The target is a nucleotidyltransferase substrate binding protein from Aquificota.

Target sequence: MAYRERFLKKLDQTKRAFEKLKEIENLKDELDEEILYEVAAKRFEYTFETLWKTLKLYLQKQGIECNSPLRCFKEFYKIAKLNPKYEEHVPKIIRLRNEVVHIYDFQTAKFIYDNLEKVVIPVFQEILNKLRQEDLP

Starting binder sequence: SEAEENERNRKKLIALLILLGIAVEVGDADIAKKDVGYYKRRFEKLVREAKYLPPKLVAIAEDNLRQAEEIIKEHEEDEAEEEKENQ

Here is the predicted structure of the unmutated complex.
Amino acid sequence: MAYRERFLKKLDQTKRAFEKLKEIENLKDELDEEILYEVAAKRFEYTFETLWKTLKLYLQKQGIECNSPLRCFKEFYKIAKLNPKYEEHVPKIIRLRNEVVHIYDFQTAKFIYDNLEKVVIPVFQEILNKLRQEDLP
Amino acid sequence: SEAEENERNRKKLIALLILLGIAVEVGDADIAKKDVGYYKRRFEKLVREAKYLPPKLVAIAEDNLRQAEEIIKEHEEDEAEEEKENQ
């Protein structure tokens, strides 16, 4: 698969996952808290994984190699000149992603859920807004 | 009570339906391959053990599972083809 096709496919996957992550608030009255937190954490995990892989592809085109989520987020924030306030959240988002292996612990799942609106979503939204402006022909 | 157990099982089924549906909507088979087997086992266990589950929701969960498995299979075939092209 050519680079442009792989990048656009991964970006589209990320956009779909992110829209579902943002919709988690619509499920608050439909699901018990334990189940709501599990769904939220998985939507976060899928968005996180597709997003950093999208960034990896984008940065490769720019001549920058990154082989970890932390590196890919940091390199992208640097070249895209994004808001440093949101960049300060990146280490916390990495820690949240690492906690997904404990998703079936109620307090861990709740901790992830409680950080979606104030920490995760603003960072992911800013990155995706910038990537949409950088769509490759 | 049986009614309370049925409602808990219905909510579990809705969650599994959603979780299996995420794999279909996102299409990232590496992540979905890790999770789909686990959600499949949970779904099969729920179907075996619940006294009642809404048949329409069961059918939707089954369809999401089939589609998720097709995405994983297609991805594995794509990786095999790319590996041959890189040799």

All structures and effects on binding described here are computed predictions, not measurements.

## Design 1: Arg42→Tyr

The starting binder is the first template, the running best against which edits are compared. Its Arg42, in helix 2, forms a salt bridge with target Glu38. Arg42→Tyr is expected to reduce affinity. The variant cannot be placed reliably on the target, perhaps because a neutral ring cannot replace the charge pair.

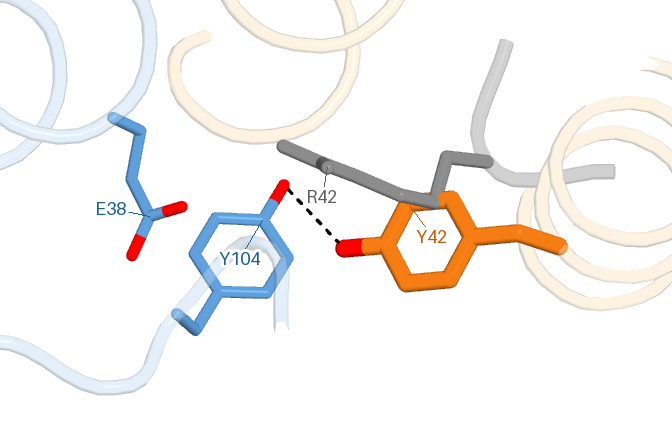
Arg42→Tyr, with the old side chain in gray, the new one in orange, and target Glu38 and Tyr104 in blue. Only one of the repeated predictions is pictured each time, with dashes for its possible hydrogen bonds; only those that persist from model to model count as bonds in the text.

## Design 2: Ile31→Ser and Arg42→Asn

Both edits fall in binder helix 2, where Ile31 rests against target Tyr46 and Arg42 pairs with target Glu38. Together they are expected to reduce affinity greatly. No dependable binding arrangement emerges. Losing a hydrophobic contact and a salt bridge could each contribute, but their effects cannot be separated.

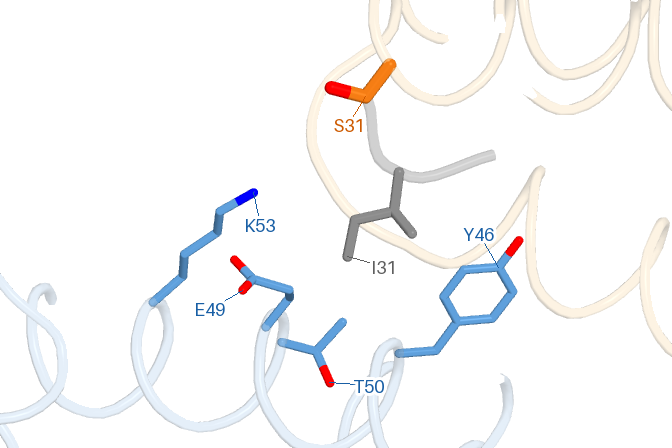
Ile31→Ser, overlaid on the template's pose, with target Tyr46, Glu49, Thr50 and Lys53.

## Design 3: Ile18→Leu

Ile18, in binder helix 1, touches target Leu27 and Val39. Changing it to leucine is expected to enhance affinity substantially, and this design becomes the template. Leu18 contacts target Leu31 and Val39, while farther along the helix Ile22 gains contact with target Lys20 and Glu25 with target Arg16. Moving the side chain's branch away from the backbone may let the helix settle better against this hydrophobic patch.

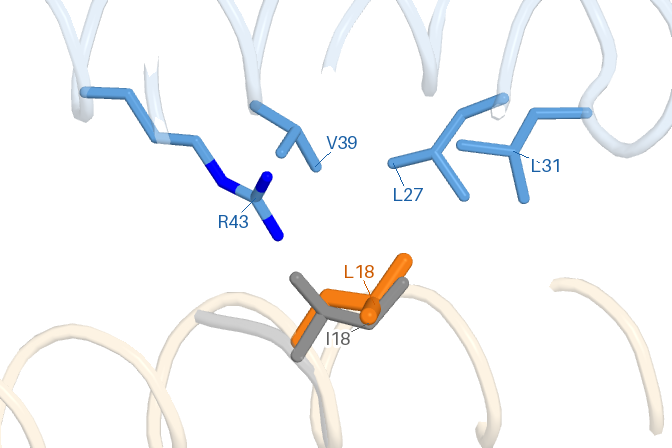
Ile18→Leu with target Leu27, Leu31, Val39 and Arg43.

## Design 4: Asp78→Glu

Asp78 lies in binder helix 3 and has no persistent contact with the target. Lengthening it to glutamate is expected to reduce affinity. Glu78 also lacks a partner. Elsewhere, binder Lys34 approaches the similarly charged target Arg97, but the contacts at the edited site do not explain the result.

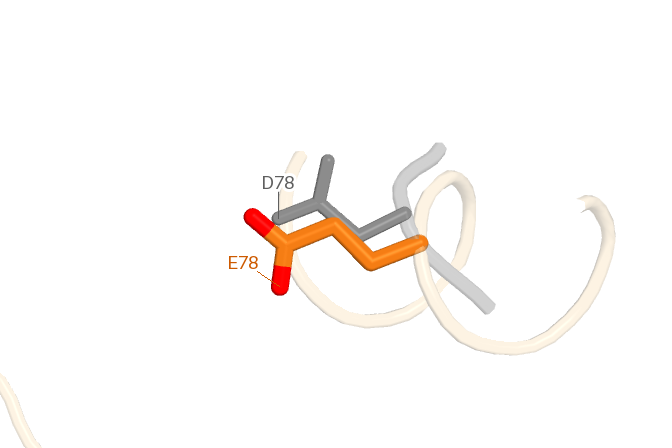
Asp78→Glu, with no target residue near enough to be drawn.

## Design 5: Leu19→Met

In binder helix 1, Leu19 lies against target Glu38, Val39 and Lys42. A large reduction in affinity is expected from Leu19→Met. Methionine keeps the same partners, but binder Ile22 and Glu25 lose their packing against target Lys20 and Arg16, respectively. The longer, more flexible chain may seat the helix less well than leucine does.

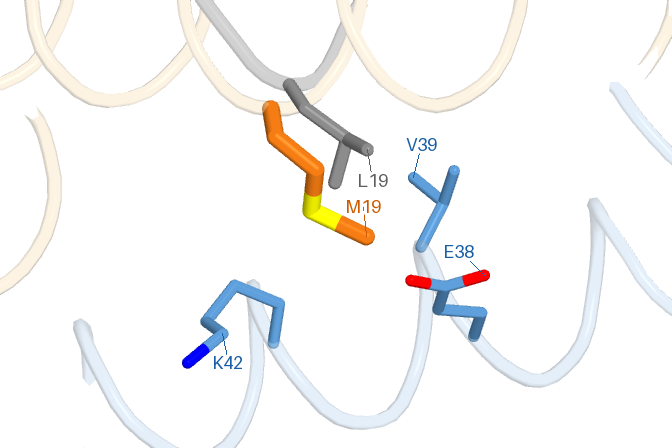
Leu19→Met with target Glu38, Val39 and Lys42.

## Design 6: Arg42→Lys

This edit keeps the positive charge of binder Arg42, the partner of target Glu38. It is expected to reduce affinity sharply. The new lysine makes no lasting target contact, and binder Glu25 no longer rests against target Arg16. Charge alone appears insufficient: the salt bridge probably needs arginine's reach and its broad guanidinium group.

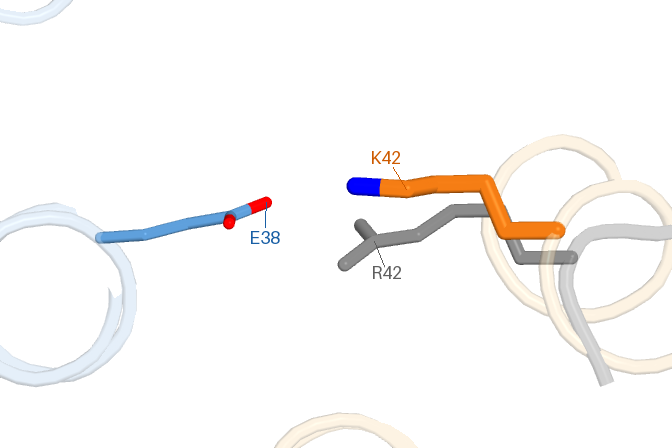
Arg42→Lys with target Glu38.

## Design 7: Asp28→Thr

Asp28, in the loop between binder helices 1 and 2, forms a salt bridge with target Lys10. Threonine here is expected to reduce affinity greatly. Thr28 touches target Gln13, Tyr46 and Thr50, and nearby contacts shift, with binder Asp35 leaning on target Lys42 instead of Tyr46. The added packing apparently does not make up for the lost charge pair.

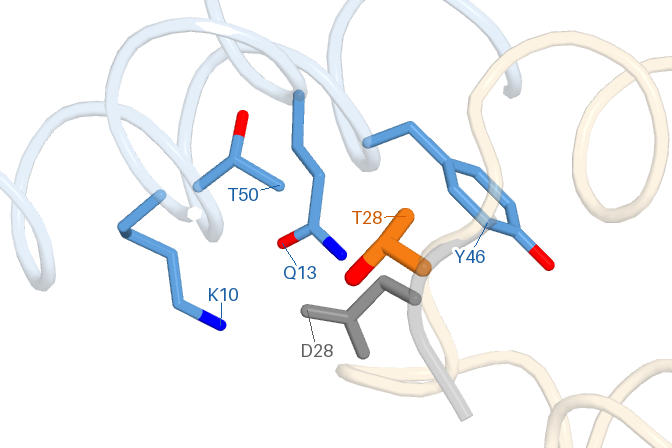
Asp28→Thr with target Lys10, Gln13, Tyr46 and Thr50.

## Design 8: Leu18→Lys and Arg42→Lys

In the template, Leu18 contacts target Leu31 and Val39, and Arg42 pairs with target Glu38. Placing lysine at both positions is expected to reduce affinity severely. The modelled complex is too uncertain for contacts to be assigned. A charge on the hydrophobic patch is plausibly unfavorable, but Arg42→Lys is very costly alone, so the share due to Leu18→Lys is unknown.

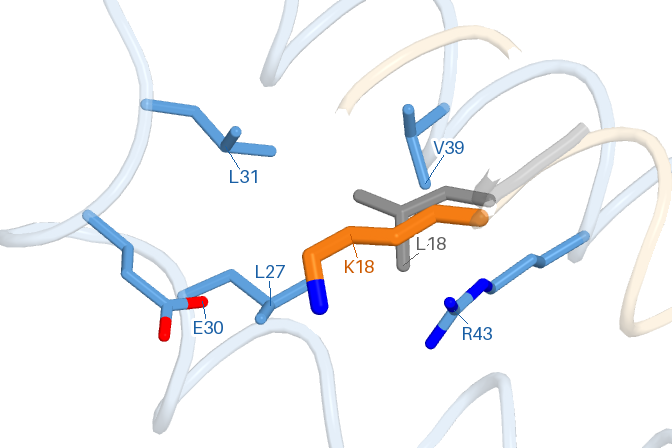
Leu18→Lys with target Leu27, Glu30, Leu31, Val39 and Arg43.

## Design 9: Ile22→Tyr and Asp28→Tyr

Binder Ile22 sits in helix 1 against target Lys20, Arg43 and Tyr46, while binder Asp28 pairs with target Lys10. Affinity is expected to be much reduced by the two tyrosines. Tyr22 adds a contact with target Ala17, and Tyr28 lies against target Tyr46 and Thr50, leaving target Lys10 to pair with binder Asp30. Crowding by the rings or loss of the loop's charge could be responsible.

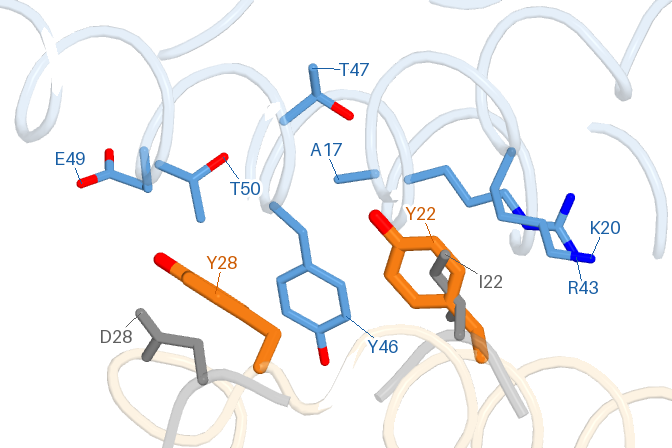
Ile22→Tyr and Asp28→Tyr with target residues including Ala17, Lys20, Arg43, Tyr46 and Thr50.

## Design 10: Asp35→Gln

Asp35, in binder helix 2, forms a salt bridge with target Lys42 and both touches and hydrogen-bonds to target Tyr46. It also lies near the negative charge of target Glu45. Asp35→Gln is expected to reduce affinity markedly, and no reliable placement is obtained. The short carboxylate's favorable interactions seem to outweigh any repulsion that a neutral amide would relieve.

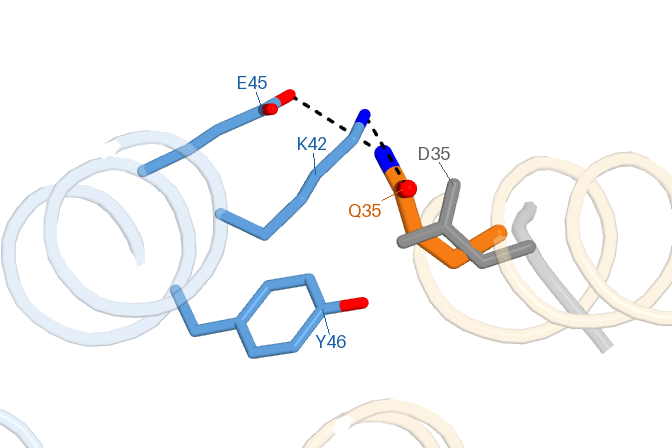
Asp35→Gln with target Lys42, Glu45 and Tyr46.

## Design 11: Leu19→Val and Ile22→Phe

Binder Leu19 contacts target Glu38, Val39 and Lys42, and binder Ile22 contacts target Lys20, Arg43 and Tyr46. Shrinking the first and enlarging the second is expected to reduce affinity greatly. Val19 reaches only target Lys42, while Phe22 keeps the old partners and adds target Ala17. Valine may leave its site underfilled and the ring may be too bulky, but neither edit is tested alone.

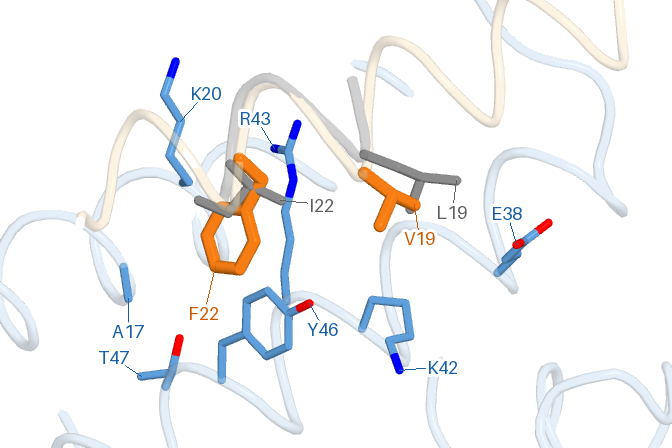
Leu19→Val and Ile22→Phe with target residues including Ala17, Lys20, Glu38, Lys42, Arg43 and Tyr46.

## Design 12: Glu25→Ala

Near the end of binder helix 1, Glu25 lies along target Arg16 and Lys20 and makes a backbone hydrogen bond with that arginine. Trimming it to alanine is expected to reduce affinity. The hydrogen bond survives but the packing disappears, suggesting that a long acidic side chain is useful beside these basic residues.

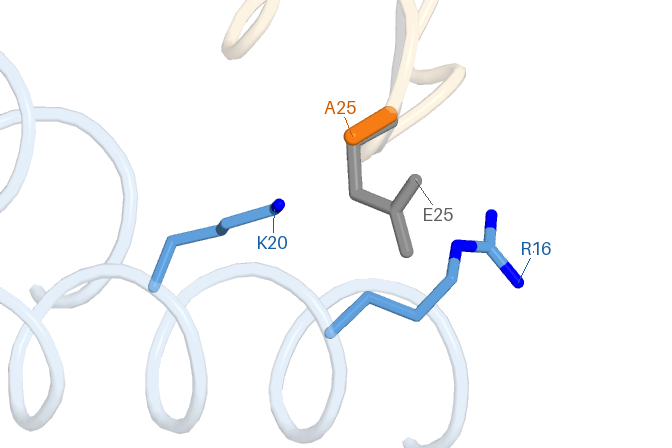
Glu25→Ala with target Arg16 and Lys20.

## Design 13: Leu20→Ile and Tyr38→Glu

In the template, neither Leu20 in helix 1 nor Tyr38 in helix 2 touches the target consistently. The paired edits are expected to enhance affinity, and both join Leu18 in the new template. Neither new side chain has a stable target partner, although binder Asp28 gains a salt bridge with target Lys53. Extra negative charge might suit this largely basic site, but the contacts give no direct explanation, and neither edit can be credited separately.

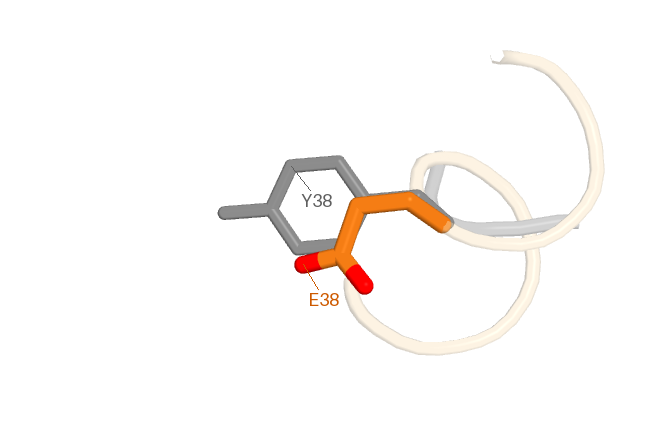
Tyr38→Glu, with no target residue close enough to appear.

## Design 14: Ile22→Thr

Binder Ile22 now rests against target Lys20 and Tyr46. An enhancement of affinity is expected from Ile22→Thr, which is carried into the template. Thr22 contacts target Arg43 and Tyr46 and hydrogen-bonds to the arginine, while binder Asp28 loses its bridge to target Lys53. Threonine probably suits this partly polar site because it keeps a compact, branched shape and adds a hydroxyl.

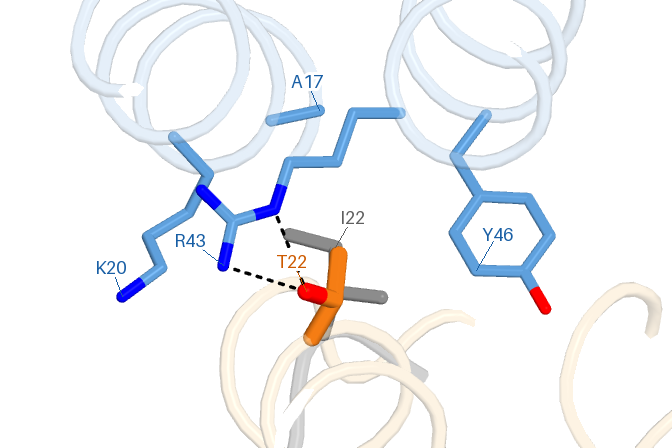
Ile22→Thr with target Ala17, Lys20, Arg43 and Tyr46.

## Design 15: Asp28→Thr

In the updated template, Asp28 pairs with target Lys10 and touches target Thr50. Replacing it with threonine is expected to reduce affinity steeply. Thr28 only grazes target Lys53, and the salt bridges from binder Asp30 to target Lys53 and from binder Lys34 to target Glu45 disappear. Binder Asp78 and Glu82 gain contacts with target Lys9 and Arg6, which suggests that the binder shifts without its loop anchor.

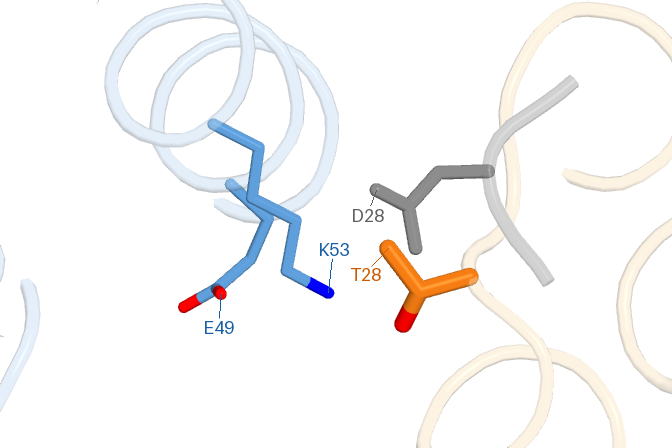
Asp28→Thr, with the template overlaid on the new pose, beside target Glu49 and Lys53.

## Design 16: Asp28→His

Histidine replaces the same binder aspartate, which engages target Lys10 and Thr50. This edit is expected to reduce affinity. His28 keeps the contact with target Thr50 and adds one with target Gln13, but forms no salt bridge. As with threonine and tyrosine, the missing negative charge is the likely cost.

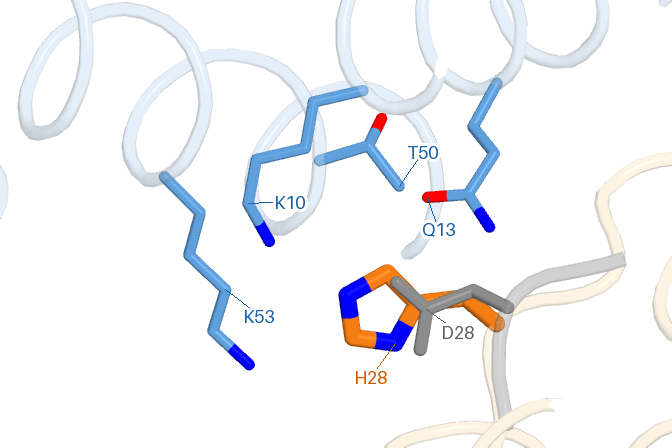
Asp28→His with target Lys10, Gln13, Thr50 and Lys53.

## Design 17: Leu18→Gln and Ala23→Met

In binder helix 1, Leu18 contacts target Leu31 and Val39, and Ala23 just brushes target Tyr46. Editing both is expected to leave affinity about unchanged, so the template is retained. Gln18 loses target Leu31, keeps Val39 and hydrogen-bonds to target Arg43, while Met23 settles against target Tyr46. These gains may offset the lost hydrophobic contact, though the individual effects are unresolved.

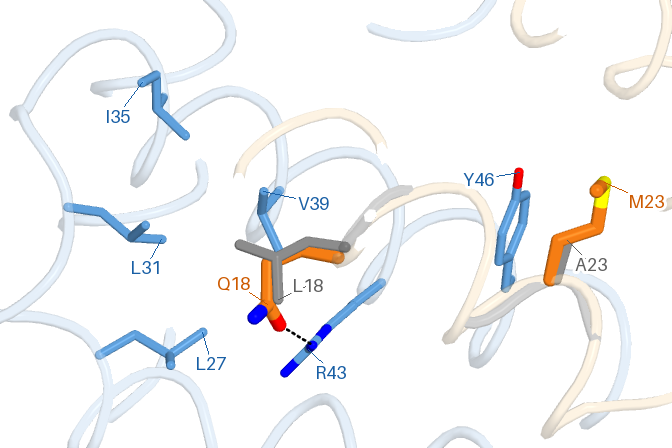
Leu18→Gln and Ala23→Met with target Leu27, Leu31, Ile35, Val39, Arg43 and Tyr46.

## What the predictions favor

Design 14 is the best overall. It carries Ile18→Leu, Leu20→Ile, Ile22→Thr and Tyr38→Glu, which together are expected to enhance affinity greatly over the starting binder, and its interface is predicted with confidence.

Final binder sequence: SEAEENERNRKKLIALLLLIGTAVEVGDADIAKKDVGEYKRRFEKLVREAKYLPPKLVAIAEDNLRQAEEIIKEHEEDEAEEEKENQ

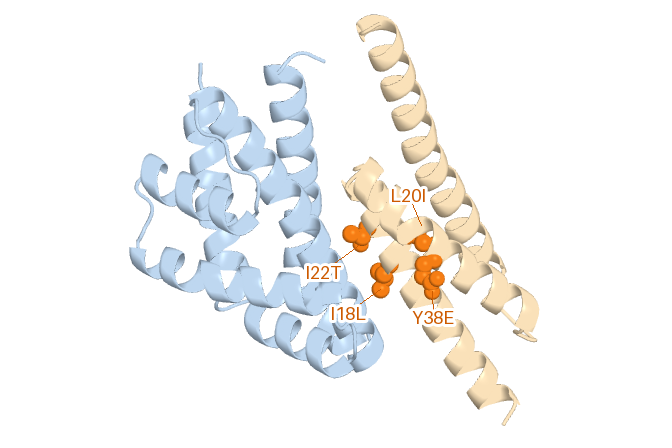
The final complex, with the target in pale blue, the binder in pale orange, and side chains that differ from the start as orange spheres.

Along binder helix 1, the predictions favor leucine at position 18, against target Leu31 and Val39, and at position 19, against target Glu38, Val39 and Lys42. Position 22 does best with a small, hydrogen-bonding threonine beside target Arg43, and position 25 with glutamate along target Arg16 and Lys20.

In the loop and helix 2, they favor specific charge pairs: binder Asp28 with target Lys10, binder Asp35 with target Lys42, and binder Arg42 with target Glu38. Target Tyr46 forms a hub, contacted by binder Thr22, Val26, Ile31, Asp35 and Tyr39.

The predictions argue against neutralizing those charge pairs, trimming Glu25, or assuming that similar side chains are interchangeable, since isoleucine at binder position 18, methionine at 19 and lysine at 42 all fare far worse. Aromatic rings at position 22 also warrant caution, although they are tested only alongside other edits.